# Fitting a nanobody to a DUF4157 protein

A glycine with an accessible backbone sits between two phenylalanines on the target, a bacterial DUF4157 domain-containing protein. The starting nanobody lies against this stretch and the helices nearby, mainly through its binding loops CDR2 and CDR3.

Target sequence: MKSYIAPRWLAWLLKKFGFLAINLPPFGVFFVNQWDEKSALYKHELVHWEQYKKMGLVNFYLTYLWYQVRYGYQNNPMEIEARQ

Starting nanobody: QVQLVESGGGLVQAGGSLRLSCAASGRTSSIFIAGWFRQAQGKEREFVATIVWEDGNTYYTNSVKGRFTISRDDATNTVYLQMNSLKPEDTAIYYCAADQRVPSYGIFDPKLYEYWGQGTQVTVSS

All structures and outcomes here come from computer prediction, with nothing measured in an experiment. Residues are numbered sequentially along each chain, not by an antibody scheme. Changes are always in the binder, and each variant is compared with the baseline, the best design so far.

## The edge of CDR3 and the CDR2 face

What does L112N do at the edge of CDR3?

Result: Predicted affinity falls. Leucine only grazes target Y73 and Q74, while asparagine hydrogen bonds to Q74 through its backbone. Elsewhere, binder S104 loses contact with target H44, which may offset that gain.

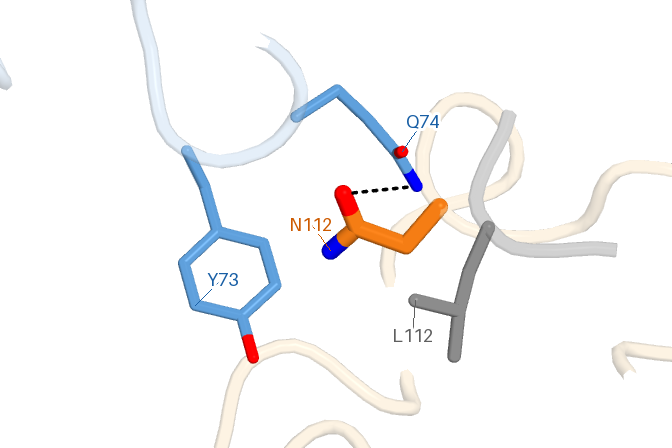
L112N beside target Y73 and Q74, with the old side chain gray, the new one orange and target residues blue. These views use one predicted model apiece and draw its polar contacts as dashes; the discussion ignores those that don't recur across predictions.

How do V52W in CDR2 and V102F in CDR3 fare together?

Result: Predicted affinity falls sharply, and no reliable complex emerges. The valines rest against target L20 and A40 respectively, where there may be too little room for aromatic rings.

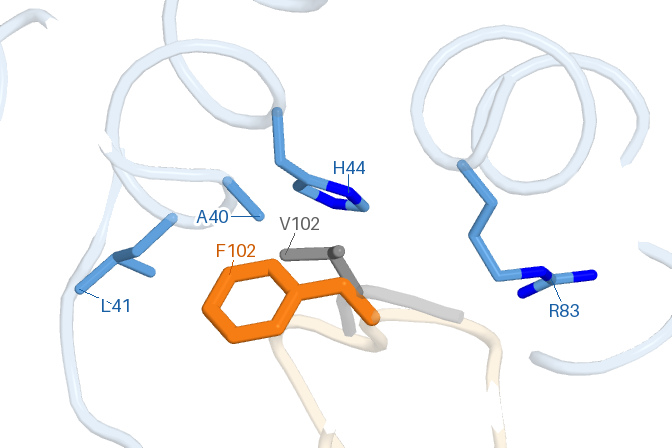
V102F near target A40, L41 and H44.

What follows from Y59Q in CDR2?

Result: Predicted affinity decreases. Tyrosine lies against target K15, F19 and L20 and hydrogen bonds to the F19 backbone. Glutamine keeps only the K15 contact, suggesting that it covers this loop less well than the ring.

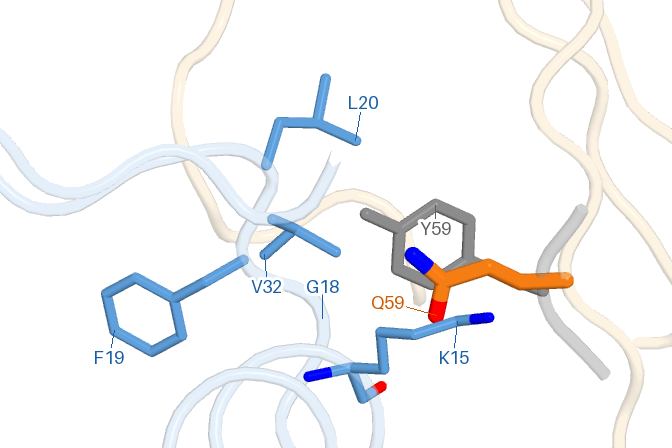
Y59Q beside target K15, F19 and L20.

## CDR3 along the target's glycine loop

What happens when CDR3 takes P103K, F108Y and L112H?

Result: Predicted affinity rises, and all three changes enter the baseline. Lysine keeps proline's contact with target Y73. Tyrosine stays against target F17 and G18 and adds a hydrogen bond to the K15 backbone, while histidine settles against target Y73 and bonds to Q74. The new polar contacts plausibly help, though no single change can take the credit.

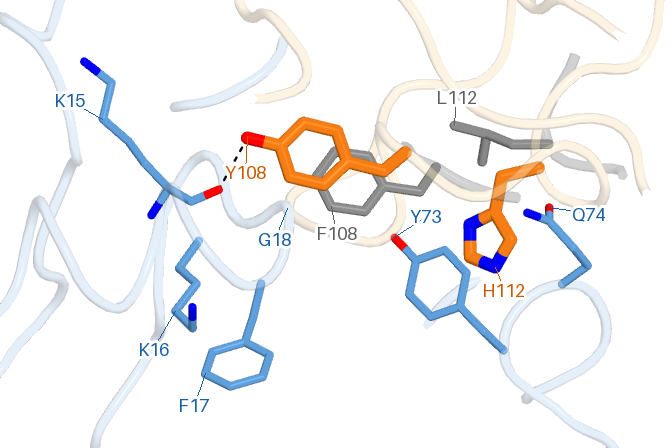
F108Y and L112H with target K15, F17, G18, Y73 and Q74.

What is the effect of S104R, in the middle of CDR3?

Result: Predicted affinity decreases. Serine fits against target A21 and hydrogen bonds to E45. Arginine keeps the backbone bonds and forms salt bridges with target E45 and E79, so the contacts do not explain the loss. Accommodating so large a residue may cost more than those bridges return.

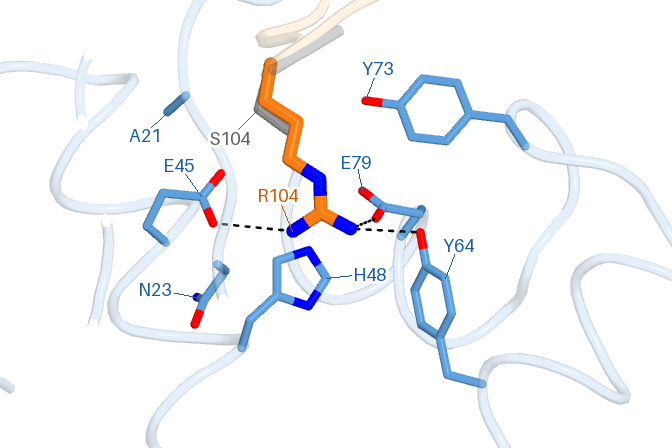
S104R among target A21, E45, Y64 and E79.

How does the binder respond to V52P, S104I and G106L?

Result: Predicted affinity falls steeply, with no dependable docking arrangement. In the baseline, V52 touches target L20, and S104 and G106 pair their backbones with target L20, A21 and G18. Added bulk could disrupt that pairing, or proline could distort CDR2.

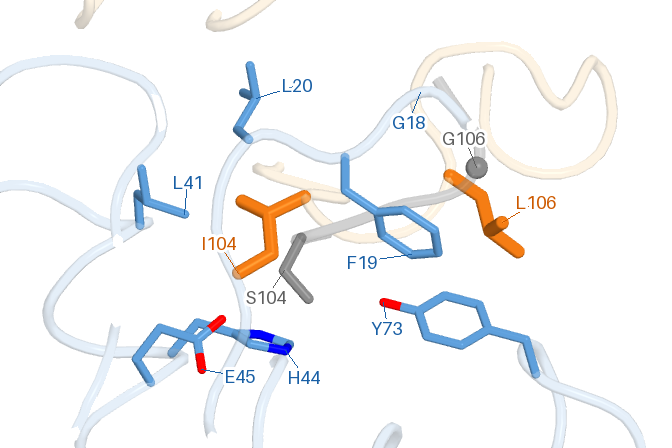
S104I and G106L near target G18, L20, H44 and E45.

## The patch between target F19 and Y73

What does Y105I do in CDR3?

Result: Predicted affinity is about unchanged, and the baseline stays. Isoleucine still touches target F19 and Y73 but lacks tyrosine's hydrogen bond to Q68, which appears dispensable.

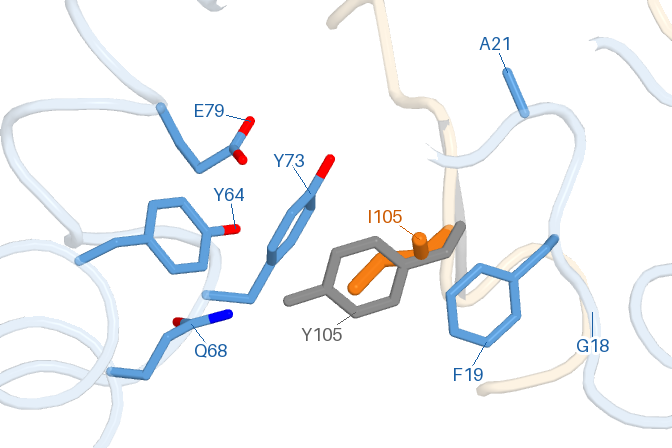
Y105I with target F19, Q68 and Y73.

What comes of combining E54L, Y105S and Y108H?

Result: Predicted affinity decreases greatly, and the binder cannot be placed with confidence. The changes replace side chains that hydrogen bond to the target: E54 to the A40 and L41 backbone, Y105 to Q68, and Y108 to the K15 backbone. This variant cannot separate their effects.

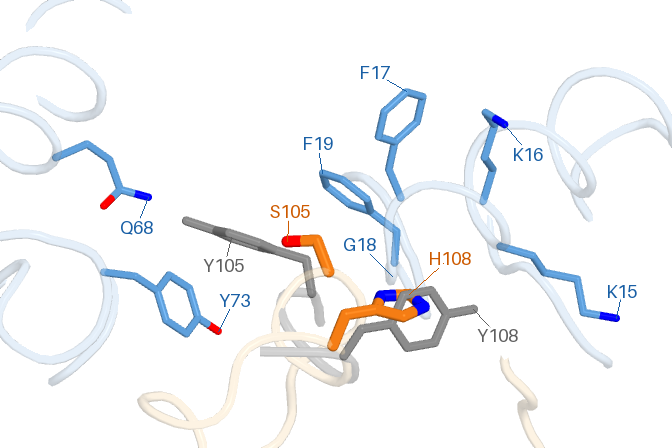
Y105S and Y108H laid onto the earlier design's pose, near target K15, G18, F19 and Y73.

And what does Y105S do alone?

Result: Predicted affinity holds roughly level, so the baseline keeps tyrosine. Serine touches target F19 but gives up Y73 and Q68. This tolerance points to E54L, Y108H or the combination as the source of the preceding loss.

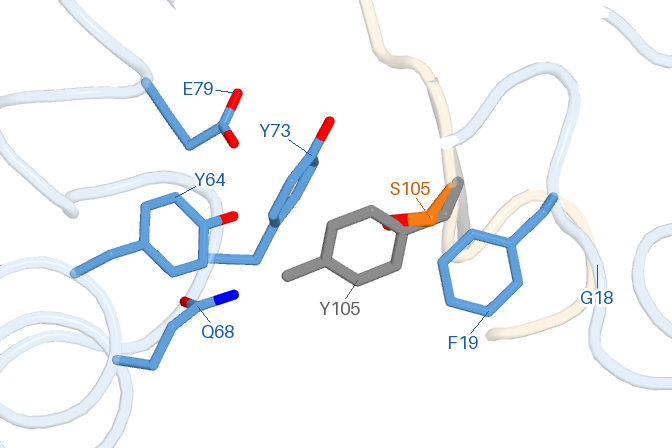
Y105S with target F19, Q68 and Y73.

How do N57Y and Y59F in CDR2 fare with Y105D?

Result: Predicted affinity falls. Binder Y57 extends its contacts from target N33 to K15 and V32, while F59 loses the hydrogen bond to N33. Aspartate stays against target F19 and Y73 without bonding to Q68. The lost bonds, or a negative charge between aromatic rings, could be responsible.

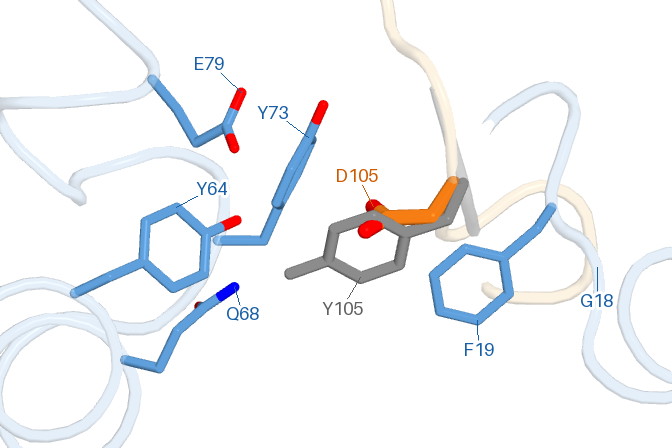
Y105D near target F19, Q68, Y73 and E79.

What is the outcome of Y105M?

Result: Predicted affinity increases, and methionine joins the baseline. It touches target F19 and Y73 and drops the Q68 bond, just as isoleucine does, so the contacts alone do not explain the gain. A flexible, unbranched chain may fit the rings better.

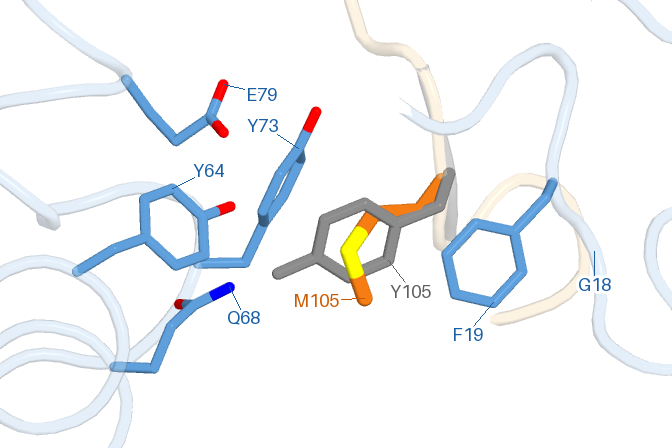
Y105M with target F19, Y64, Q68 and Y73.

## The target's acidic pocket and the surfaces around it

What do S104E, I107M and Y108P do to CDR3?

Result: Predicted affinity falls a long way. Glutamate bonds to target H48 but brings negative charge near E45, serine's former partner, and E79. Methionine still touches target G18 and L20, but the backbone bond to G18 disappears, and proline loses the bond to target K15. Repulsion and lost bonds probably both contribute.

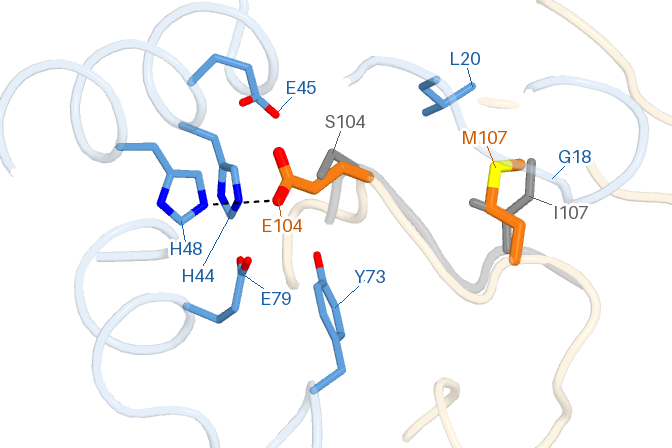
S104E and I107M with target G18, L20, E45, H48 and E79.

What if S104E comes with F32L in CDR1 and V52F?

Result: There is a large decrease in predicted affinity, and no trustworthy complex. Binder F32 and V52 both lean on target L20 in the baseline. Reshaping that hydrophobic contact may compound the cost of an acid near target E45.

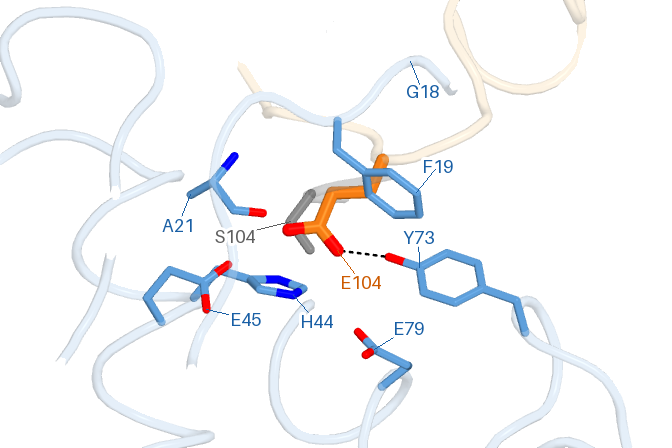
S104E near target H44, E45 and E79.

How does the pair E54W and Y108R perform?

Result: Predicted affinity decreases. Tryptophan spreads over target Q34, D36, S39 and L41 but loses glutamate's bonds to the A40 and L41 backbone. Arginine bonds to the backbone of target K15 and K16 but leaves F17. The new contacts seem not to repay those lost.

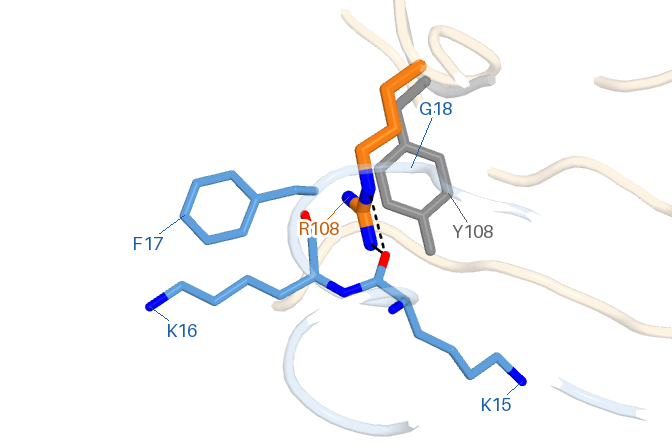
Y108R beside target K15, K16, F17 and G18.

## The two sides of target G18

What happens with M105F and Y108F?

Result: Predicted affinity falls sharply. Both residues keep their packing partners, and the only contact lost is the hydrogen bond from Y108 to the target K15 backbone. That suggests the hydroxyl matters, although the rigid ring at binder position 105 may also carry a cost.

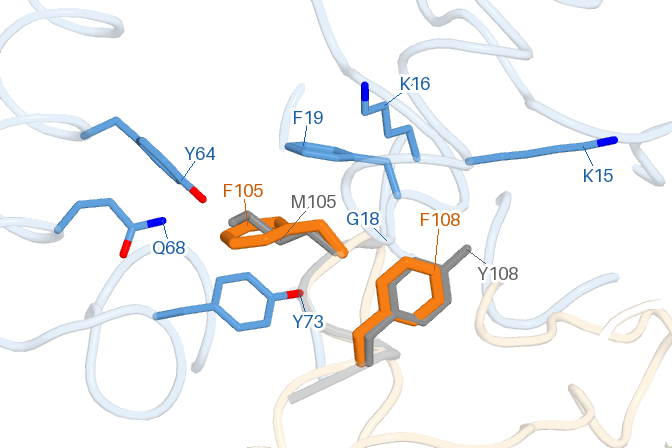
M105F and Y108F with target K15, G18, F19 and Y73.

What about M105I with Y108S?

Result: Predicted affinity decreases markedly. Isoleucine keeps target F19 and Y73, but serine only brushes G18 and no longer reaches K15 or F17. Losing the tyrosine probably adds to the cost of giving up methionine.

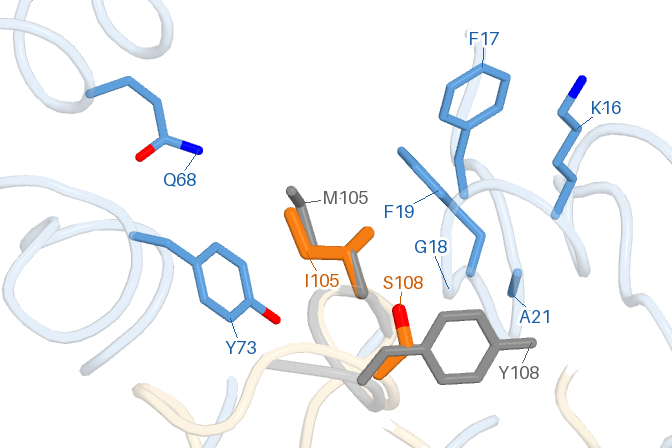
M105I and Y108S with target F17, G18, F19 and Y73.

What is the effect of F32Y with M105R?

Result: Predicted affinity rises, and both changes pass into the baseline. Tyrosine preserves the contact with target L20. Arginine lies against target F19 and Y73, as methionine does, and adds hydrogen bonds to Y64 and Q68. A long chain with a polar tip plausibly suits this patch, but neither change is tested alone.

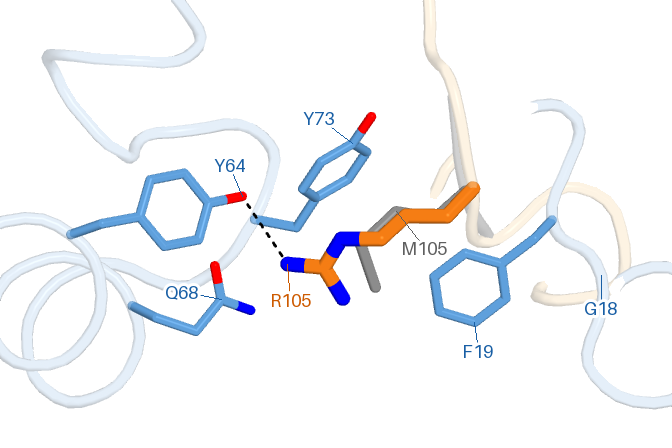
M105R among target F19, Y64, Q68 and Y73.

How do Y59W and Y108Q fare?

Result: Predicted affinity falls steeply. Tryptophan keeps target K15 and L20 but loses the bond to N33. Glutamine bonds to the backbone of target K16 instead of K15 and gives up the packing against K15 and F17. Each replacement seems to do only part of a tyrosine's job.

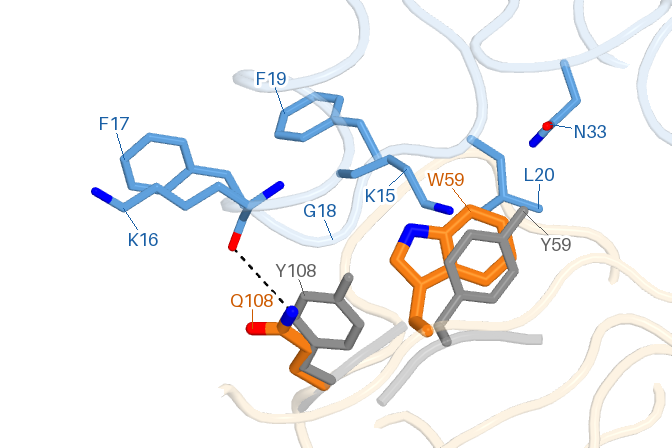
Y108Q and Y59W with target K15, K16, F17, L20 and N33.

## The whole interface

The best design carries F32Y, P103K, Y105R, F108Y and L112H relative to the start. Its modelled interface is confident, and its predicted affinity is far higher.

Final nanobody: QVQLVESGGGLVQAGGSLRLSCAASGRTSSIYIAGWFRQAQGKEREFVATIVWEDGNTYYTNSVKGRFTISRDDATNTVYLQMNSLKPEDTAIYYCAADQRVKSRGIYDPKHYEYWGQGTQVTVSS

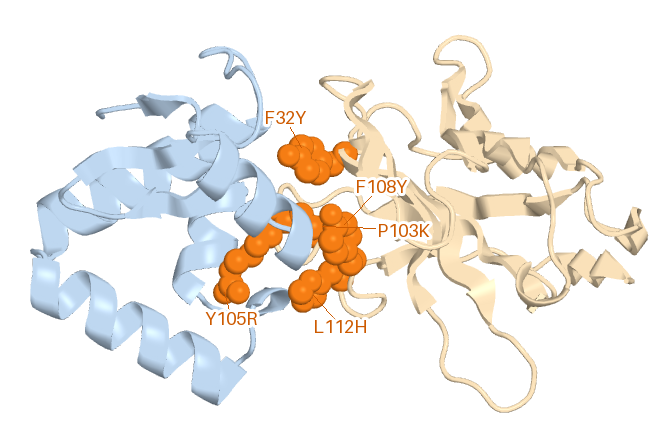
The final complex, with the target pale blue, the binder pale orange and side chains that differ from the start as orange spheres.

The predictions favor a CDR3 whose backbone, at positions 104, 106 and 107, pairs with target G18, L20 and A21. Small, polar serine suits binder position 104, where even a charge-matched arginine lowers predicted affinity. They also favor tyrosine at binder positions 59 and 108, combining ring packing with a hydrogen bond, though position 108 is only ever changed alongside others.

Binder position 105 is more tolerant and does best with a long, flexible chain between target F19 and Y73: methionine, or arginine in the company of F32Y. On the evidence of combined changes, the predictions also favor keeping binder E54 against the backbone of target A40 and L41, an aromatic residue at position 32 on target L20, and H112 beside target Y73 and Q74.

The same combined evidence argues against added bulk at binder positions 52, 102 and 106, an acid facing target E45 and E79, and any of the tested replacements for binder Y108.